# Fitting a nanobody to serine acetyltransferase

The nanobody studied here covers a surface of serine acetyltransferase made of strands and loops, with part of a helix alongside. All the structures and binding effects described are computed predictions, not measurements.

Target sequence: MSIREEISVIKKNDPSVKSTLEILLTYPGFHAVLNHRLAHFFYRHKLYLLAKILATISRFFTGIEIHPGAKIGRRLFIDHGMGVVIGETAIVGDDVIIFHGVTLGGTGKETGQRHPKVGNHVLLSAHVQVLGPIEIGDYAKIGASAVVLKSIPAHTTAVGIPAKVVKVR

Starting nanobody: QVQLVESGGGLVQAGGSLRLSCAASRSIFRIWMMGWYRQAPGKQRELVADISDRLTTRYADSVKGRFTIARDNAKNTAYLQMNSLKPEDTAVYYCNAEFITPEPFDLWGQGTQVTVSS

The predicted pose of the binder on its target:
């Protein structure tokens, strides 16, 4: 994963961007993902306190909480970002779009793998709550404010509380 | 009101080429996925190719290596280059666009006939 790739994702998704410097200074999703790469590196080397300090600093500046244990694929685009929470055992694939207020969390009762696995090319609209060790299939789209408590098949759209599939591609 | 404008179909000899175009009118919403589906008489509609807003592509096995999908995000336009056409590619080709919106929102084109003669 390179910084150039992360910058390219932002330029492609936001046509209002005027320069690379604008991204480097003002895009909280970019900073959160970049910081997470470092925090995750320390986490993998069992430097848990350092990793958590880095994540805490990042959360303070970006409004985005990514646990250092989370496994984040390439080209994650986080739009707006405030209120995003990604739990320790969450897995996020490549080319995912996450809007503000999205939670990839657990139910609070479990040990081990407790957080969602999000496939590749998934779109998680604003304030989607994905809870538990469930899977969101590749190319799934989850409508804003949905609460997802069961796995969602690939190439489908789900909406509502609780989320239900409303379209198959 | 957003609309999809399709062009580029027609009649062509086997082995020939066609280029389909699909342009979405101006919208305040960004387009997540654009792609083509096709439906031959008596058959179910099937995905031919799609392309994400990040230019990641997916192709049906039957067209892989012969068709190329591309997208110009500034113009909200997708292109399907169809090379080495076979009679089996004869179908009505439908453009589809999915938007980044709080509720599901898709548009389908009216369809473009592609006929490949032997």

Numbering is sequential along each chain, not by an antibody scheme. Each candidate makes replacements in the template, meaning the best nanobody so far.

## The middle of CDR3 and the target's loops

Does E103V bind the target less or more avidly than the starting template? More avidly, by prediction. In CDR3, Glu103 has no lasting partner, whereas valine rests against target Ala144, a small nonpolar residue that plausibly suits it better than it suits an acid. Binder Thr56 also gains a hydrogen bond to target Tyr139. This candidate becomes the template.

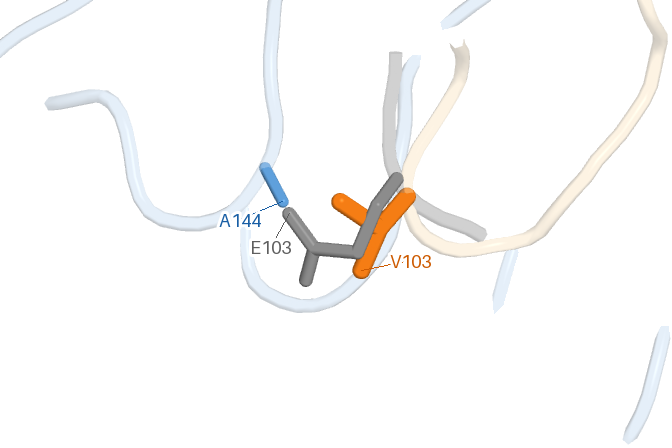
E103V near target Ala144, with the old binder overlaid on the new pose, the old side chain gray, the new orange and target residues blue. Throughout, dashed lines are the polar contacts of just the one model drawn; the text follows the consensus of the predictions, so the two can differ.

How would you characterise the impact of T56I/P104L on the bound state? Its predicted stability is about the same, so the template stays. In CDR2, isoleucine cannot keep threonine's hydrogen bond and only grazes target Tyr139 and His121. In CDR3, leucine retains proline's contact with target Lys141 and trades Ser125 for Thr157.

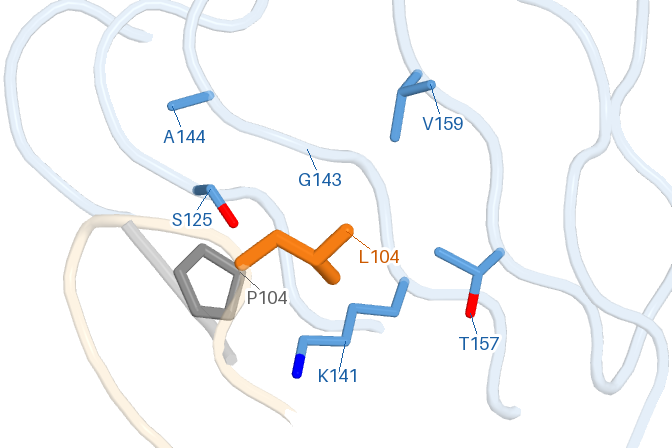
P104L among target Ser125, Lys141, Thr157 and Val159.

Is P102I an improvement over the template? No, it is a predicted step backward. Binder Pro102 lies against target Phe99 and forms a backbone hydrogen bond with Ala126. Isoleucine loses both and merely brushes target Ala144, while binder Val103 loses its own contact there. A branched side chain may distort this stretch of CDR3.

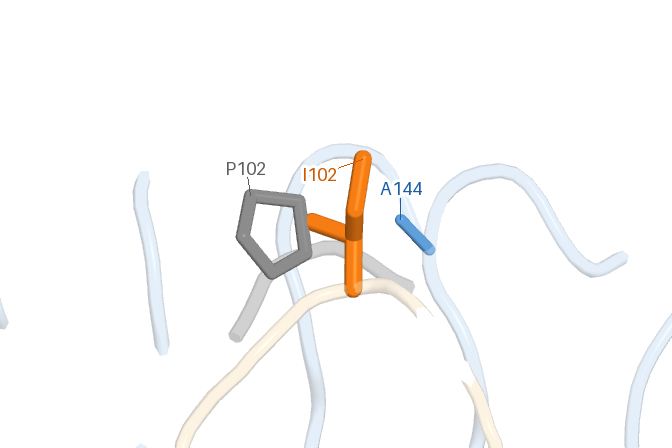
P102I near target Ala144, with the old binder overlaid on the new pose.

## The Tyr139 surface and the charged patches

Does W32Y/R54G bind less well than the template? Yes, it is expected to. In CDR1, Trp32 spans target Leu123, Tyr139, Lys141 and Arg169. Tyrosine adds hydrogen bonds to the target's backbone but keeps the packing only at Leu123 and Lys141. In CDR2, glycine gives up Arg54's salt bridge to target Asp95 and its contact with His121. Either replacement could be responsible.

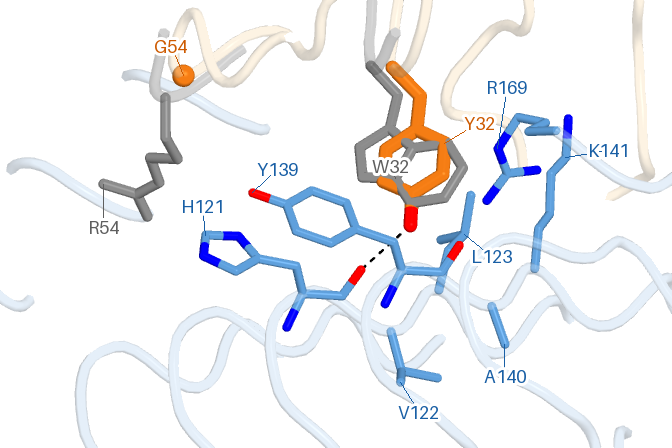
W32Y/R54G with target His121, Leu123, Tyr139, Lys141 and Arg169.

Would E98W bind less or more avidly than the template? Far less avidly, the prediction says. Glu98 in CDR3 forms salt bridges with target Lys141, Lys167 and Arg169. With tryptophan, no reliable binding arrangement emerges, probably because a bulky neutral ring cannot balance that cluster of positive charges.

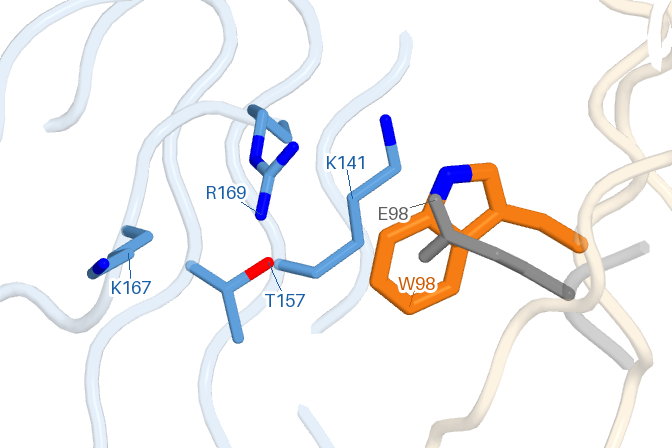
E98W with target Lys141, Thr157, Lys167 and Arg169.

What does R30H do to the bound state? It destabilises the modelled complex. In CDR1, histidine keeps arginine's packing and hydrogen bond at target Lys12 but no longer reaches Asn13. Binder Asp106 also loses its salt bridge to target Lys141. Removing a positive charge beside Lys12 apparently does not repay the lost reach.

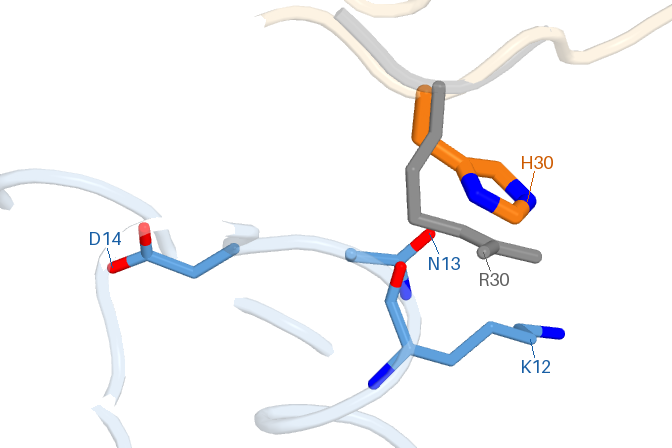
R30H beside target Lys12, Asn13 and Asp14.

Does W32Y/I100M improve on the template? No, predicted binding takes a large step backward. In the template, Trp32 covers the surface around target Tyr139, and Ile100 in CDR3 nestles against target Ile97 and Phe99. Although both replacements look conservative, the candidate cannot be placed reliably, and their separate effects are unknown.

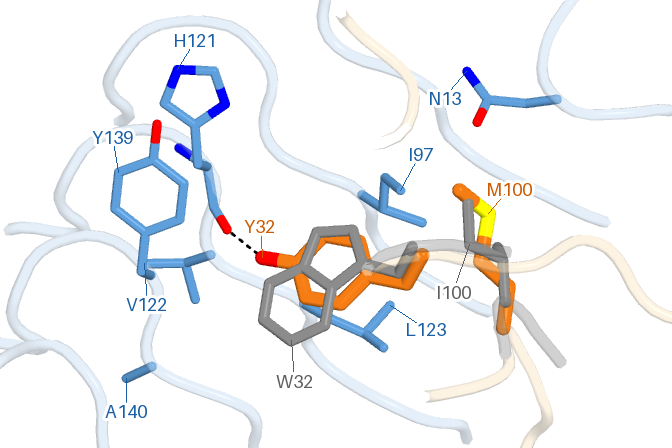
W32Y/I100M with target Ile97, Leu123 and Tyr139.

## CDR2 and the CDR3 backbone

Does L55E/P102G bind less well than the template? No, it is predicted to bind better, and both replacements carry forward. Position 55 in CDR2 has no persistent target contact before or after. Gly102 gives up proline's contact with target Phe99, and its backbone bonds to Ala144 instead of Ala126. Binder Arg30 meanwhile shifts from target Lys12 toward Asn13, Asp14 and Pro15. Glycine's flexibility may let CDR3 resettle, though neither replacement is tested alone.

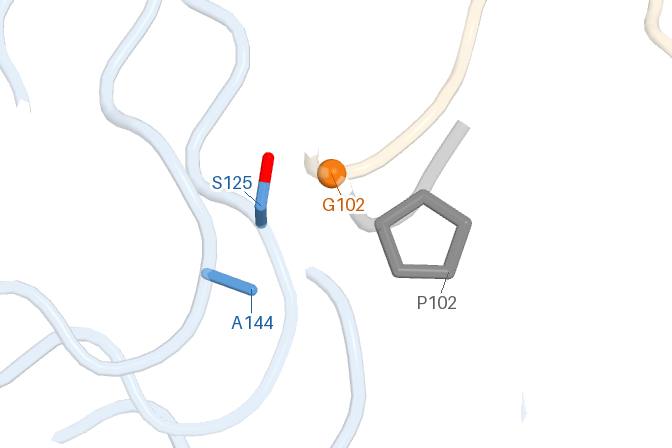
P102G near target Ser125 and Ala144, with the old binder overlaid on the new pose.

Can you tell whether S52Y/T101Y binds less or more avidly than this template? Much less avidly, as computed. Binder Tyr52 leans on target Tyr139, which serine only skimmed. Binder Tyr101 meets target Phe99 but forfeits threonine's backbone hydrogen bond to Lys141. The binder's Trp32, Ile100 and Gly102 also lose contacts, suggesting that the added rings crowd the existing fit.

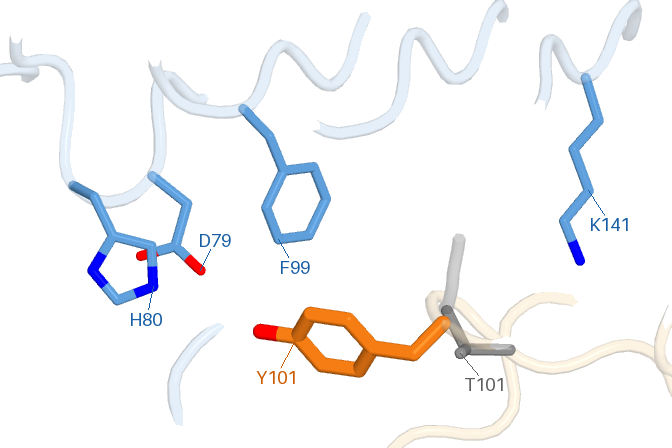
T101Y among target Asp79, His80, Phe99 and Lys141.

How does S52T/R54S affect the bound state? It is predicted to be destabilised. Binder Thr52 sits more snugly against target Tyr139 than serine does. Ser54, however, offers only a hydrogen bond to target His121, where arginine pairs with Asp95 and bonds to the backbone of Arg75. Losing that long, charged side chain is a plausible cause, as it is for W32Y/R54G.

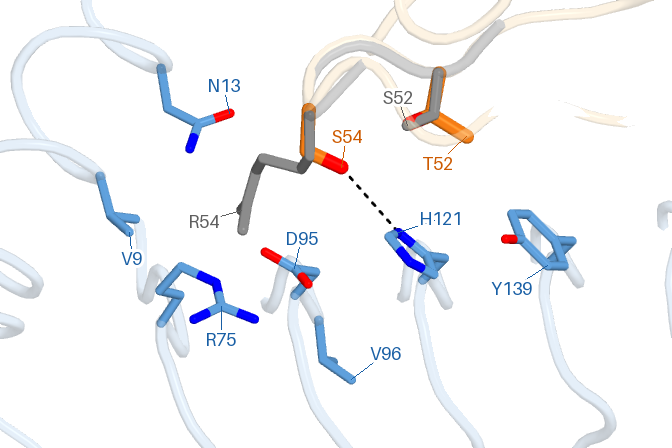
S52T/R54S with target Arg75, Asp95, His121 and Tyr139.

Is V103Q/F105D an improvement? No, its predicted binding is on par, and the template stands. In CDR3, position 103 now holds target Lys141 through a backbone hydrogen bond, which glutamine preserves. Position 105 stays peripheral, exchanging a faint contact with target Lys141 for one with Lys167.

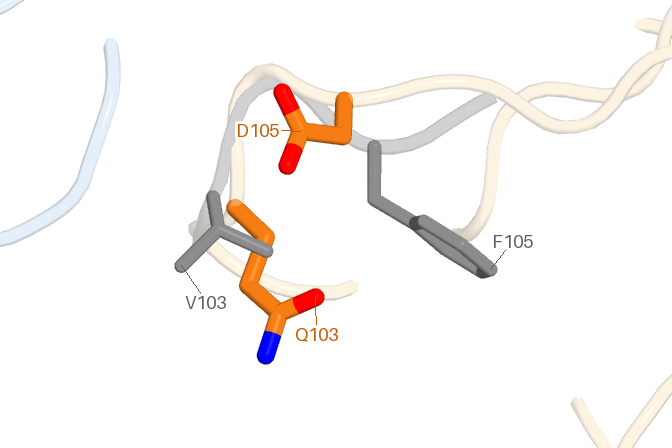
V103Q/F105D, with no target residue near enough to draw.

## Around target Lys167 and His121

Does R58M/E98D bind less well than the template? No, its modelled binding is better, making it the new template. In CDR2, Met58 drops arginine's hydrogen bond to target His155 but lies against both that ring and Tyr139. The shorter Asp98 bridges target Lys141 and Lys167, where glutamate bridged Lys167 and Arg169. Arg169 now pairs with binder Asp50 and touches Met33. The gain could come from the new packing, the redistributed charge pairs or both.

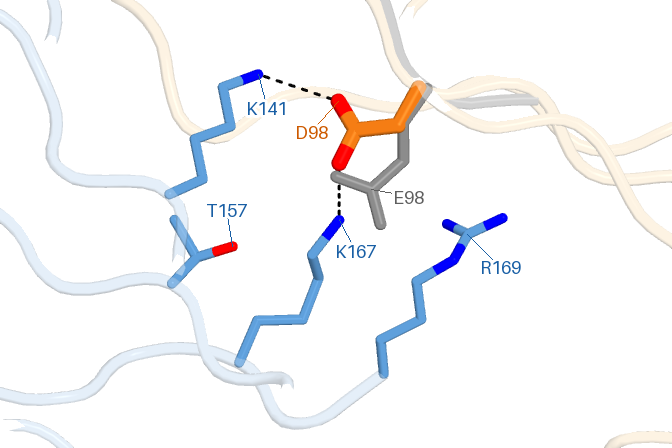
E98D with target Lys141, Thr157, Lys167 and Arg169.

Will M34D/D98Y bind less or more avidly than the template? Far less avidly, by prediction, with no dependable placement on the target. Tyrosine removes the charge that holds target Lys141 and Lys167. Met34 in CDR1 hardly reaches target Arg169, but this position usually faces a nanobody's core, so aspartate might also disturb the fold.

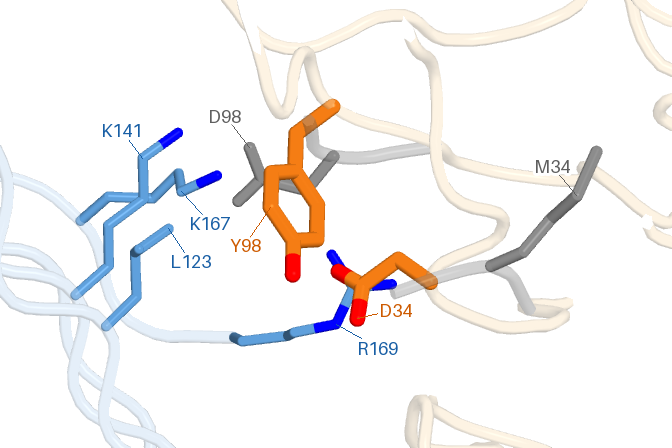
M34D/D98Y overlaid on the earlier design's pose, with target Leu123, Lys141, Lys167 and Arg169.

What is the impact of T56D on the bound state? The computed complex is destabilised. Aspartate keeps threonine's contact with target His121 and adds a hydrogen bond, but brings a negative charge close to target Asp95. That repulsion may outweigh the new bond. Binder Arg30 also loses its salt bridge to target Asp79.

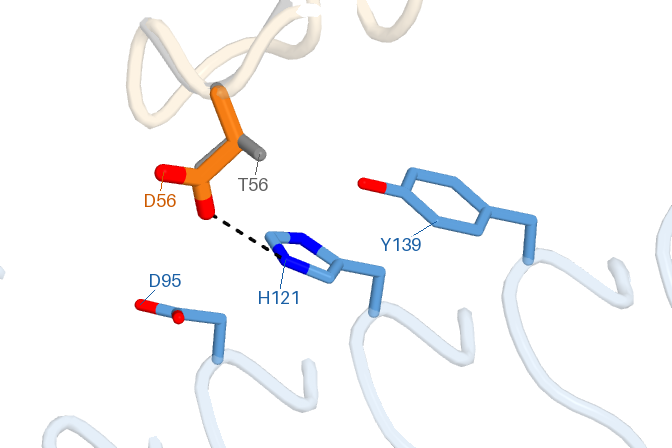
T56D beside target Asp95, His121 and Tyr139.

Is D53S/D98A an advance on the template? No, it is a large predicted setback, leaving no trustworthy pose. Asp53 in CDR2 makes only glancing contact with target Lys12, Asn13 and Ile97, so losing Asp98's salt bridges is the likelier cause. Because alanine is small, bulk alone seems unlikely to explain the setbacks involving position 98.

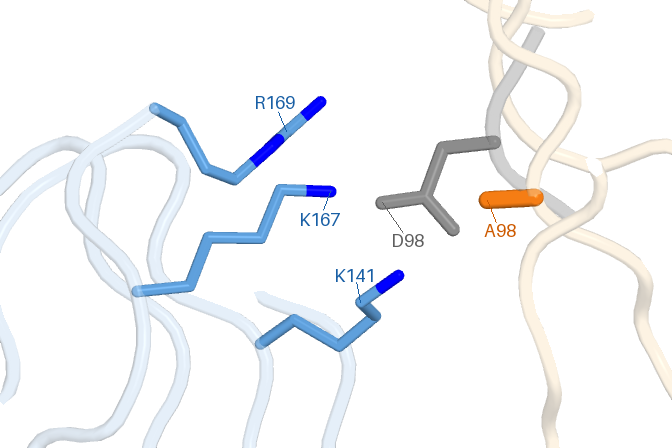
D98A with target Lys141, Lys167 and Arg169.

Does T56Q/D106V bind less well than the template? Yes, far less well in the prediction. Binder Gln56 touches target His121 as threonine does. In CDR3, Val106 rests against target Val168 and Arg169 but cannot replace aspartate's salt bridge to Lys167. The missing charge is a reasonable suspect, although no candidate isolates it.

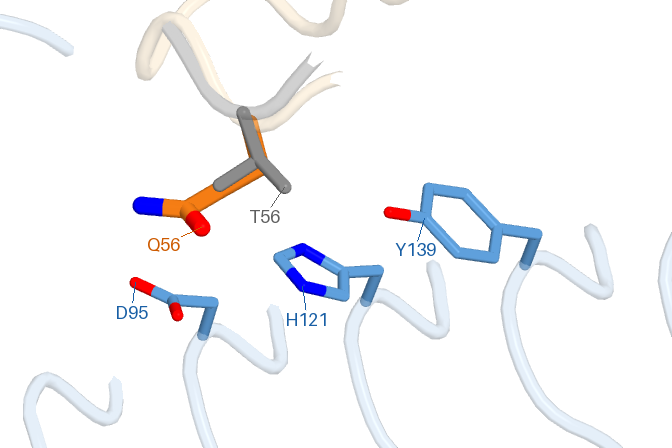
T56Q beside target Asp95, His121 and Tyr139.

## The whole interface

The best design combines L55E/R58M/E98D/P102G/E103V. It is predicted to bind far better than the starting nanobody, and its interface is modelled with confidence.

Final nanobody: QVQLVESGGGLVQAGGSLRLSCAASRSIFRIWMMGWYRQAPGKQRELVADISDRETTMYADSVKGRFTIARDNAKNTAYLQMNSLKPEDTAVYYCNADFITGVPFDLWGQGTQVTVSS

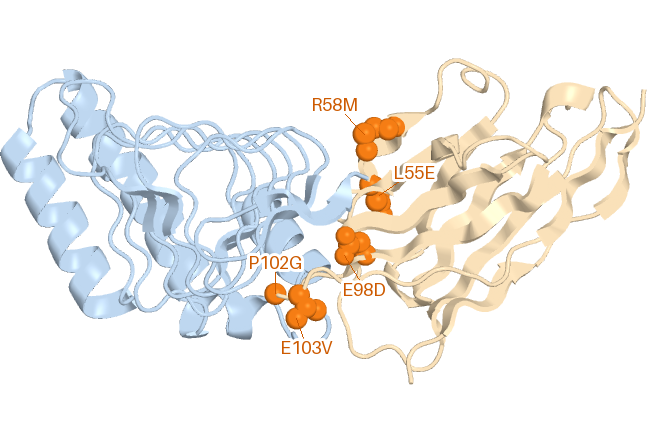
The final complex, with the target pale blue, the binder pale orange and side chains that differ from the start as orange spheres.

What does this target want from a binder? Above all, the predictions favor acids facing its Lys141, Lys167 and Arg169: aspartate or glutamate at binder position 98, supported by Asp50 and Asp106. They also favor long, positive side chains at binder positions 30 and 54, where arginines reach target Asp79 and Asp95.

Nonpolar side chains supply the favored packing, with binder Trp32, Met33 and Met58 around target Tyr139, and binder Ile100 against target Ile97 and Phe99. The middle of CDR3 attaches through backbone hydrogen bonds and appears to prefer glycine or proline over isoleucine at 102, and an uncharged residue at 103.

The predictions argue against neutralising binder position 98, placing an acid at 56 or shortening Arg30 to histidine. On the less direct evidence of paired replacements, they also discourage giving up Trp32, Arg54 or Asp106, or adding large rings at 52 and 101.